The target was a DUF6572 domain-containing protein from Pasteurella atlantica.

Target sequence: MNKNNIVIDFIATNAKTKRTILVILYDLEFDGKNEYLIFLQDKLNSYLHIIETKEIQKYYENTKNNRGYEIRIVFKYMPNEECIKFLDLVKDFLKNEDIEFSYEVFS

Starting nanobody, numbered sequentially along its chain: EVQLVESGGGQVETGGSLRLSCQASGSTSSISAIAWFRQRPGKEREFVATIDWVTGGTTYGSSVKGRFTISRDNAKSTVYLQMNSLKPEDTAVYYCYALPVRGSSWGQGTQVTVSS

Modelled complex:
Amino acid sequence: MNKNNIVIDFIATNAKTKRTILVILYDLEFDGKNEYLIFLQDKLNSYLHIIETKEIQKYYENTKNNRGYEIRIVFKYMPNEECIKFLDLVKDFLKNEDIEFSYEVFS
Amino acid sequence: EVQLVESGGGQVETGGSLRLSCQASGSTSSISAIAWFRQRPGKEREFVATIDWVTGGTTYGSSVKGRFTISRDNAKSTVYLQMNSLKPEDTAVYYCYALPVRGSSWGQGTQVTVSS
Repeated sequence: MNKNNIVIDFIATNAKTKRTILVILYDLEFDGKNEYLIFLQDKLNSYLHIIETKEIQKYYENTKNNRGYEIRIVFKYMPNEECIKFLDLVKDFLKNEDIEFSYEVFS
Repeated sequence: EVQLVESGGGQVETGGSLRLSCQASGSTSSISAIAWFRQRPGKEREFVATIDWVTGGTTYGSSVKGRFTISRDNAKSTVYLQMNSLKPEDTAVYYCYALPVRGSSWGQGTQVTVSS
């Protein structure tokens, strides 16, 4: 059975920096349970795995000349304070890995 | 800031075709990609297709691959979504999304209704 278990919601090339942008579309609304952050962390870890192993080149042929990576999260619902604190820690961690990180809310 | 206006939605019979347009204006030189998303009734917004502004590369969601085609007209700052072999499951509000160098922009959406 073929294992093709990594799904990138949206990928593009930054027009200015030429970094590869991996976008997480996060549509879950906080329901008071830990699963909210666990699912988000799982998606982030999956993206980091693709970057670390360079497997993105198997799925997005235009990465050969890329100048690095950027992860963006697009939230459907405003993240709560706990999630924002988590995202700040993620940003600091990714800065050390030379990965740009940002998030925004669609509402 | 990039502003997006979708058009071309409407009602069409199963098996029919529609062409959606997304007109971008404002700081269009900063666009990295333009994508189409859709939101079916009672469902989460889902990815449909994207075109990379830098490379011209395209990517499609699995439910529309082979039926939908995304393209661009650089002279008009316009992206098109050609939708063929439409199914009732394609009924949704279709949103255009621009990924500029910083931030992002969404259009207000255009309704597509596919009747049996």

Every structure and outcome here came from computation, and none was measured at the bench.

## Candidate 1: S32F+S104K

Per the model, binding after S32F+S104K moved downward from the starting design. The binder's S32, in CDR1, had hydrogen-bonded to the backbone of the target's A15, while its S104, in CDR3, had bonded to the target's E104. The variant could not be placed reliably. Both edits traded a small hydroxyl side chain for a much larger one, but we could not tell which did the harm.

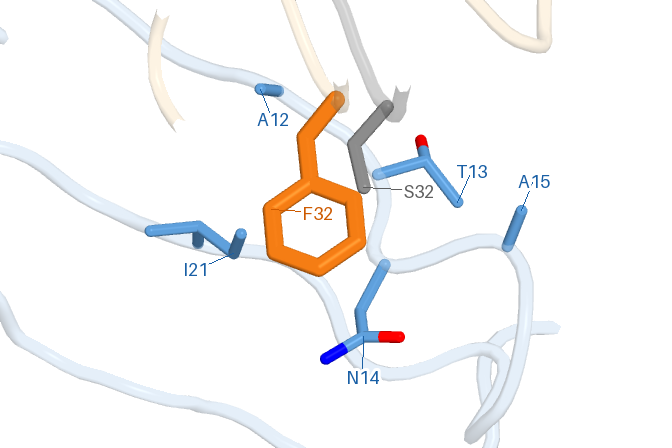
S32F near the target's A12, T13, N14, A15 and I21, with the old side chain gray, the new one orange and target residues blue. Here and below, any dashes link polar atoms that lie close in one sampled model; the text goes by what most predictions agree on, which may be fewer bonds.

## Candidate 2: D52G

D52G rendered the binder far less sticky in the prediction. The binder's D52, in CDR2, had hydrogen-bonded to the target's T13 and Y60, and with glycine there, no dependable pose emerged. Glycine removes the carboxylate and frees the backbone, so the edit may have cost both those bonds and the shape of the loop.

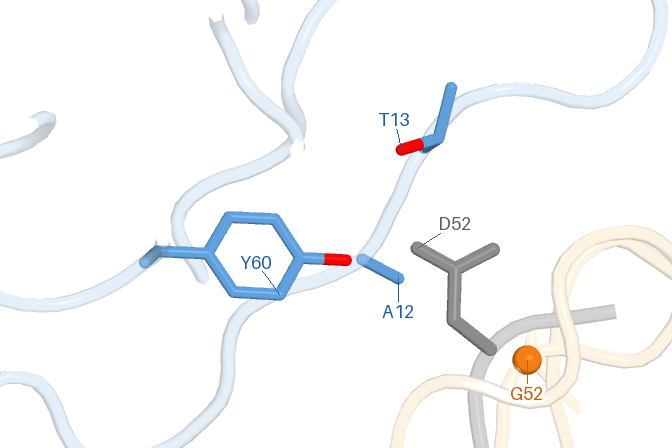
D52G, laid onto the earlier design's pose, with the target's A12, T13 and Y60.

## Candidate 3: G103L

Judged against the best design so far, still the starting one, the G103L variant's predicted hold was looser. The backbone of the binder's G103, in CDR3, had bonded to the target's R72. With leucine, the model did not settle on a pose. Perhaps a bulky, greasy side chain sat poorly in this polar spot.

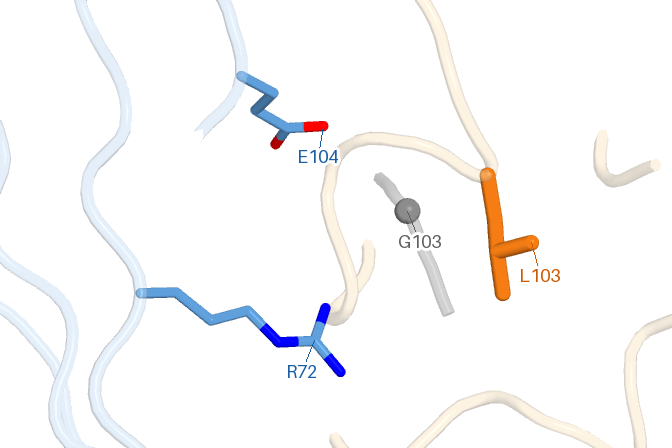
G103L, laid onto the earlier design's pose, with the target's R72 and E104.

## Candidate 4: S32N+V101T

Once S32N+V101T was introduced, the computed interaction persisted roughly unaltered. The binder's N32 kept the bond to the target's A15 backbone and also leaned on T13. In CDR3, T101 kept the backbone bond to the target's R72 but lost valine's contact with K16. A gain may have offset a loss, or neither mattered much. The edits were not kept.

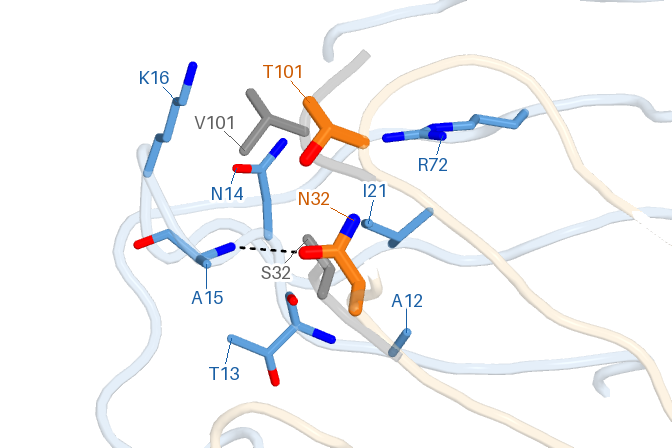
S32N+V101T with the target's A12 through K16, I21 and R72.

## Candidate 5: S32P

Per the model, binding after S32P fell below that of the best design so far. Serine's bond to the target's A15 backbone gave way to an uncertain pose. Proline has neither a hydroxyl nor a backbone NH to donate, and its ring constrains the chain. Either could have unsettled CDR1.

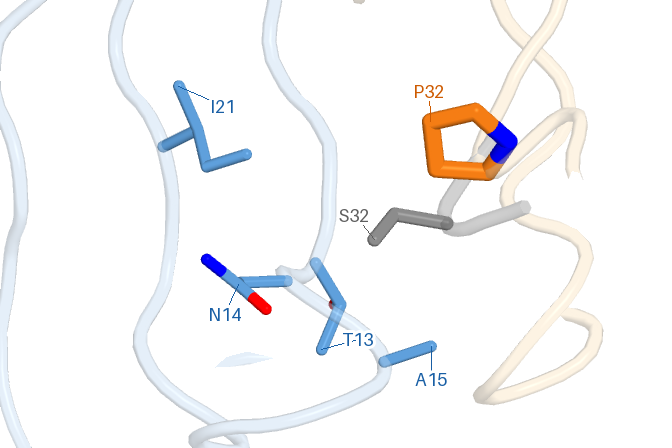
S32P with the target's T13, N14, A15 and I21.

## Candidate 6: G103N

G103N left the binder about as sticky as before in the prediction. The backbone at 103 switched partners, from the target's R72 to its E104, and the binder's A33 and L99 picked up contacts with the target's A12 and V23, respectively. So glycine was not essential, and a polar side chain seemed easier to accommodate than leucine. With no clear gain, the starting design stayed.

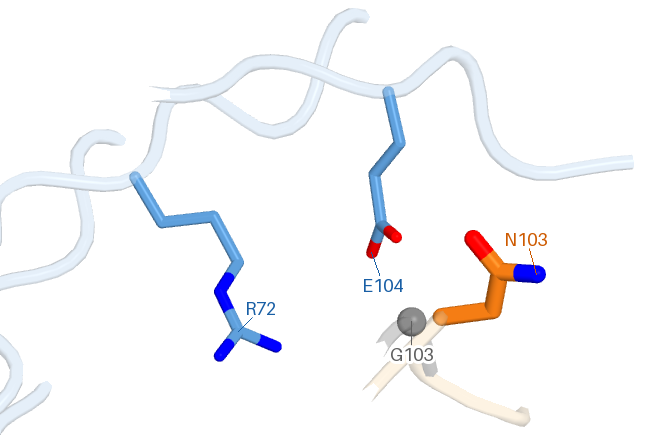
G103N with the target's R72 and E104.

## Candidate 7: S32N+P100L

The S32N+P100L variant's modelled hold was firmer, and it became the best design so far. The binder's N32 kept the A15 bond and rested against the target's T13, N14 and I21. In CDR3, L100 preserved proline's backbone bond to the target's R72, while neighbouring L99 reached the target's V23. Removing proline may have let the loop settle, although neither edit was tested alone here.

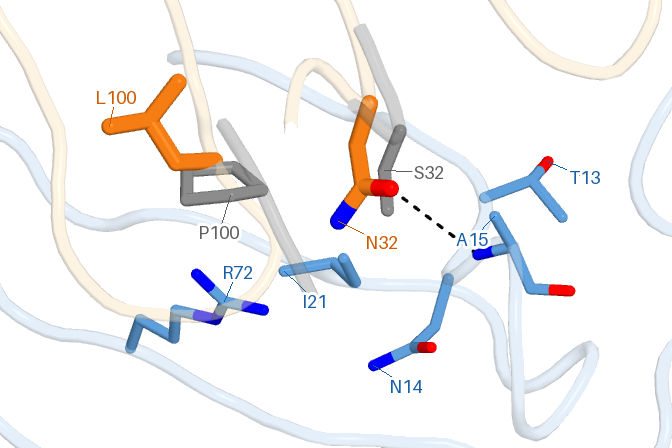
S32N+P100L with the target's T13, N14, A15, I21 and R72.

## Candidate 8: L100F

Once L100F was introduced, the predicted interaction strengthened again, and the edit was carried forward. Leucine and phenylalanine made the same backbone bond to the target's R72, and neither side chain touched the target, so the contacts did not explain the gain. The ring may have supported the binder's own loop.

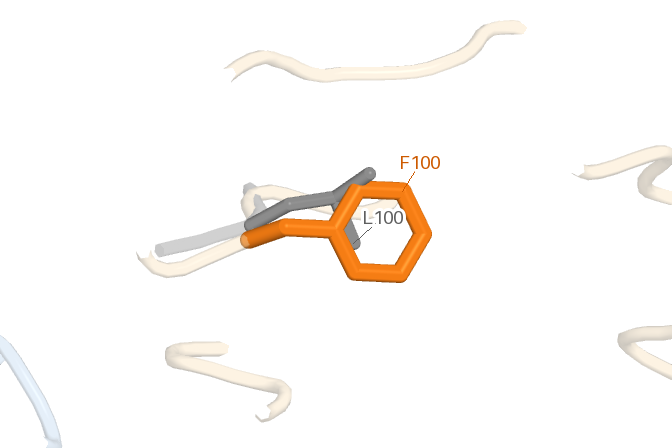
L100F, with no target residue near enough to draw.

## Candidate 9: T50F

Per the model, binding after T50F dropped steeply from the best design so far. The binder's T50, in CDR2, had lain against the target's F10. You might expect two aromatic rings to pair well, yet the variant had no trustworthy pose. Other binder residues already surrounded F10, probably leaving too little room for another ring.

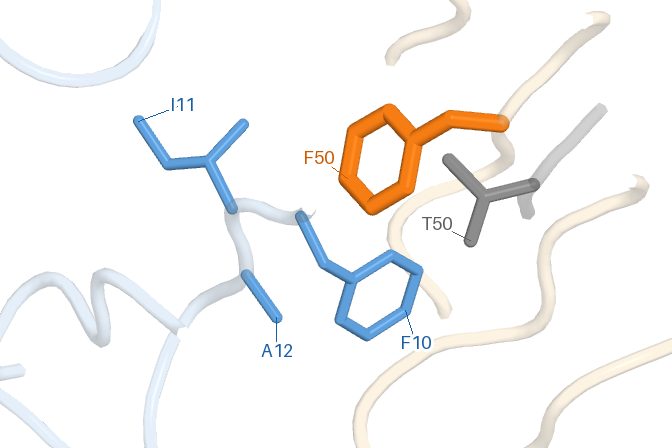
T50F with the target's F10, I11 and A12.

## Candidate 10: S104G

S104G made the binder much less sticky in the model. Serine had held the target's E104 through both backbone and side chain, whereas glycine only grazed it. The binder's N32 also let go of the target's I21, and V101 of K16. A new contact between the binder's T59 and the target's Y60 did not compensate. The hydroxyl, a natural partner for a carboxylate, probably helped anchor CDR3.

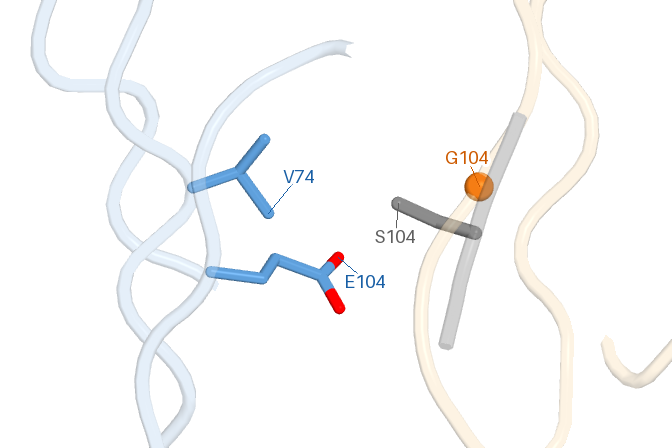
S104G with the target's V74 and E104.

## Candidate 11: N32S

Judged against the best design so far, the N32S variant's predicted hold was firmer, so the original serine came back. It kept the bond to the target's A15 backbone and nestled against N14 and A15, giving up asparagine's contacts with T13 and I21. The binder's V101 gained a backbone bond to the target's N14, while D52 lost a bond to T13. The smaller residue may have let CDR3 approach N14. This also suggested that P100L had driven the gain in candidate 7.

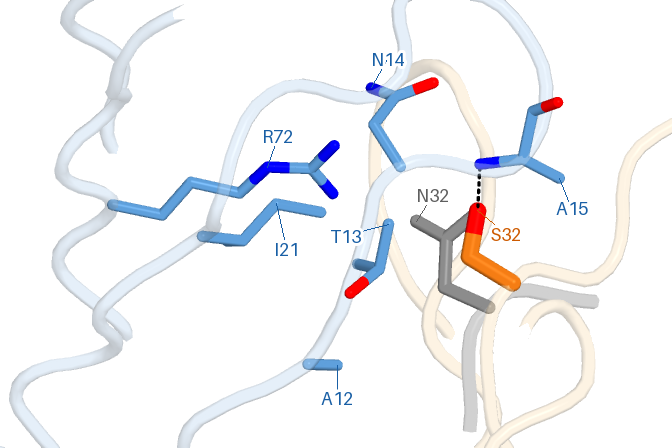
N32S with the target's A12 through A15, I21 and R72.

## Candidate 12: T55S+L99V

Once T55S+L99V was introduced, the computed interaction strengthened, and both edits were kept. Position 55, in CDR2, had originally bonded to the target's N62, but by now neither threonine nor serine made a lasting contact. In CDR3, L99 had touched the target's F10, I21 and R72, while V99 touched only F10. Losing contacts did not explain the gain. Valine's preference for extended backbones might have helped, but we could not divide the credit.

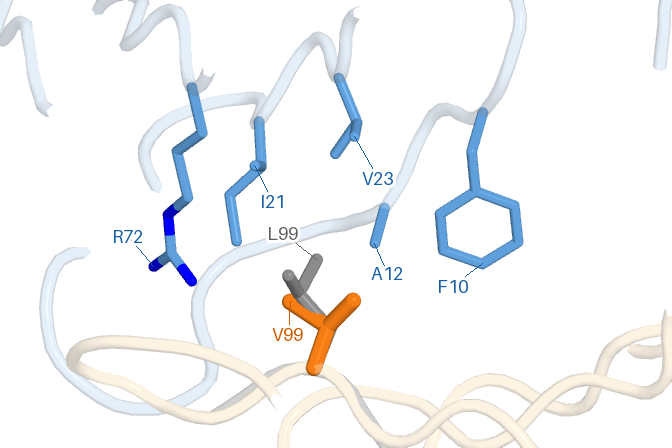
L99V with the target's F10, A12, I21, V23 and R72.

## Candidate 13: A35V+F100Y

Per the model, binding after A35V+F100Y fell far below the best design so far. In CDR1, V35 still met the target's F10 as alanine had, and Y100 kept the backbone bond to the target's R72. The pose shifted, however. The binder's D52 and V54 engaged the target's T13, while T50 lost F10 and the framework's W106 lost L25. Valine's bulk may have nudged F10 away, though tyrosine's hydroxyl could also have been responsible.

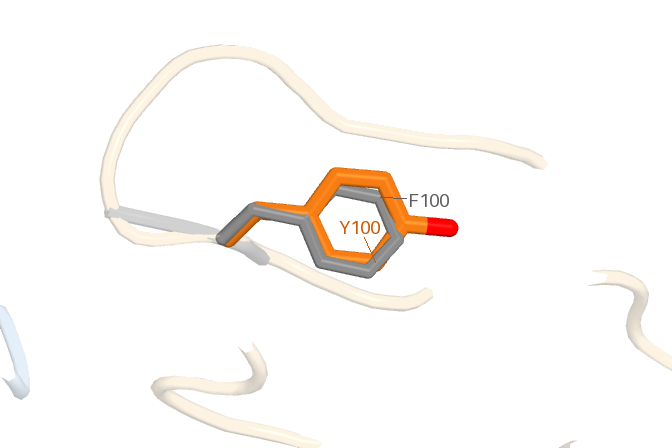
F100Y, with no target residue close enough to show.

## Candidate 14: F100E

F100E rendered the binder less sticky by the model's estimate. The backbone bond to the target's R72 survived, and glutamate formed no salt bridge with that arginine. The unchanged contacts offered no explanation, though a flexible, charged side chain might have supported the loop less well than phenylalanine.

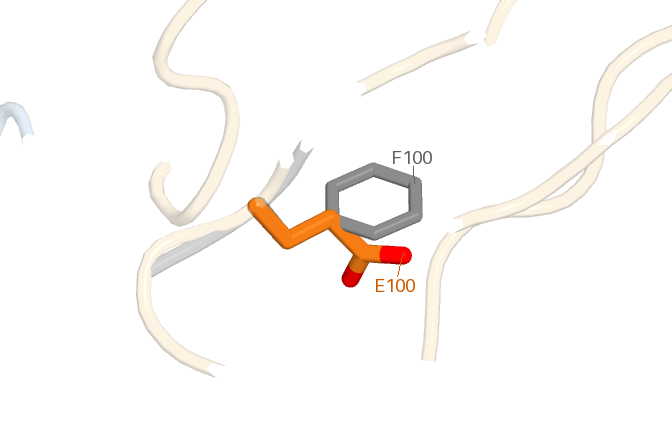
F100E, with no target residue within drawing range.

## Candidate 15: S32T+F100I

The S32T+F100I variant's predicted hold was far looser than that of the best design so far. T32 touched the target's N14 and A15 but lacked serine's hydrogen bond, while I100 kept the backbone bond to R72. The pose moved: the binder's D52 and V54 met the target's T13, its E44 met D27, and W106 left L25. Both new side chains branch next to the backbone, which may have strained their loops.

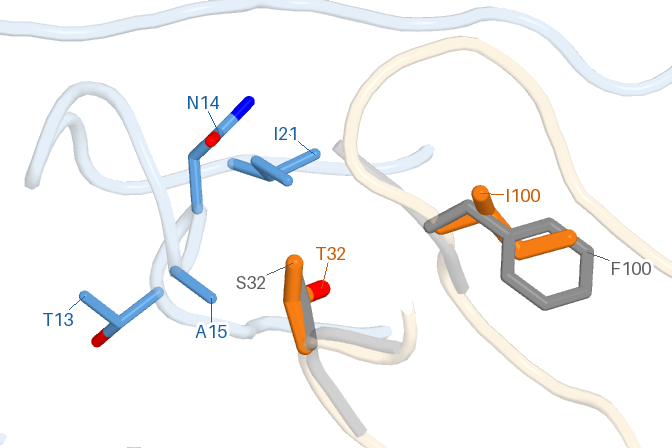
S32T+F100I with the target's T13, N14, A15 and I21.

## Candidate 16: A35S+V99L

Once A35S+V99L was introduced, the modelled interaction weakened sharply. Both positions still touched the target's F10, and leucine also reached I21, V23 and R72. The binder's D52 bonded to the target's T13, but W106 lost L25, and the framework's E44 lay near the target's D27, bringing negative charges together. A hydroxyl beside F10's greasy ring, the longer leucine, or both may have disturbed the fit.

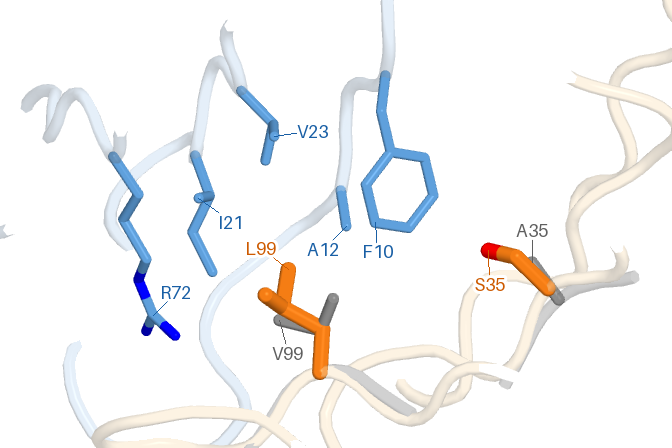
A35S+V99L with the target's F10, A12, I21, V23 and R72.

## Candidate 17: F100I

Per the model, binding after F100I alone sank far below the best design so far. The backbone bond to the target's R72 remained, and there were even new contacts, from the binder's D52 and V54 to the target's T13 and from V99 to I21. These did not account for the loss. Since leucine had fared well at 100 in an earlier background, isoleucine's branching may have mattered more than its greasiness. This edit alone could have explained the drop in candidate 15.

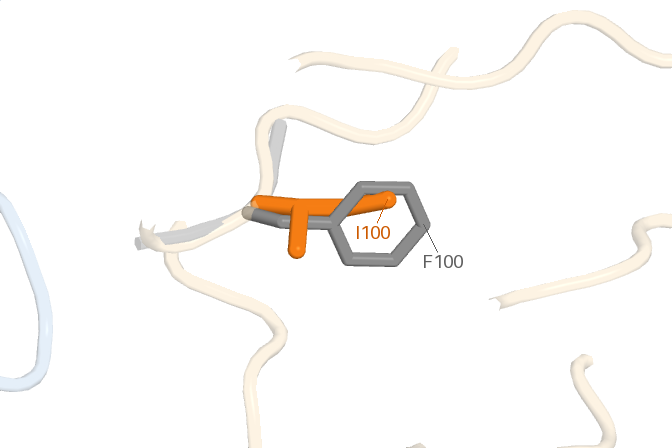
F100I, with no target residue close enough to draw.

## The overall best design

Candidate 12 finished best, carrying T55S+L99V+P100F relative to the start. It had a confidently modelled interface and far better predicted binding.

Final sequence: EVQLVESGGGQVETGGSLRLSCQASGSTSSISAIAWFRQRPGKEREFVATIDWVSGGTTYGSSVKGRFTISRDNAKSTVYLQMNSLKPEDTAVYYCYAVFVRGSSWGQGTQVTVSS

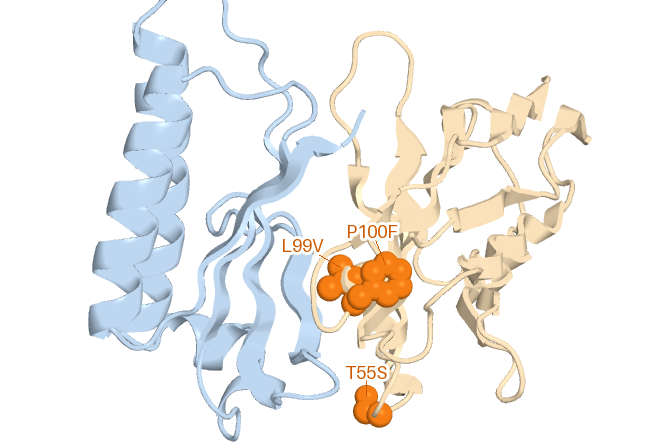
The whole final complex, with the target pale blue, the binder pale orange and side chains that differ from the start as orange spheres.

## What the target wanted

The interface centred on the target's F10, enclosed by the binder's A35, F37, F47, T50, Y97 and V99. The predictions favored compact residues at 35, 50 and 99. They disfavored phenylalanine at 50 and both paired changes that replaced A35. Nearby, the binder's W106 lay against the target's L25 and F106, and its R45 formed a salt bridge with D27, though neither position was edited.

Around that core, the predictions favored small hydrogen-bonding side chains: serine at 32 for the target's A15 backbone, and serine at 104 for its E104. Proline at 32 and glycine at 104 or 52 were disfavored. CDR3 held the target's R72 through its backbone at 100, 101 and 103, with glycine or asparagine preferred to leucine at 103. At 100, phenylalanine did better than leucine, glutamate or isoleucine, although its side chain never touched the target.

Finally, extra contacts were a poor guide. Several of the steepest predicted losses added contacts with the target's T13, often while W106 slipped off L25. The predictions favored keeping F10 snugly enclosed and the loops' hydrogen bonds to A15, R72 and E104 in place.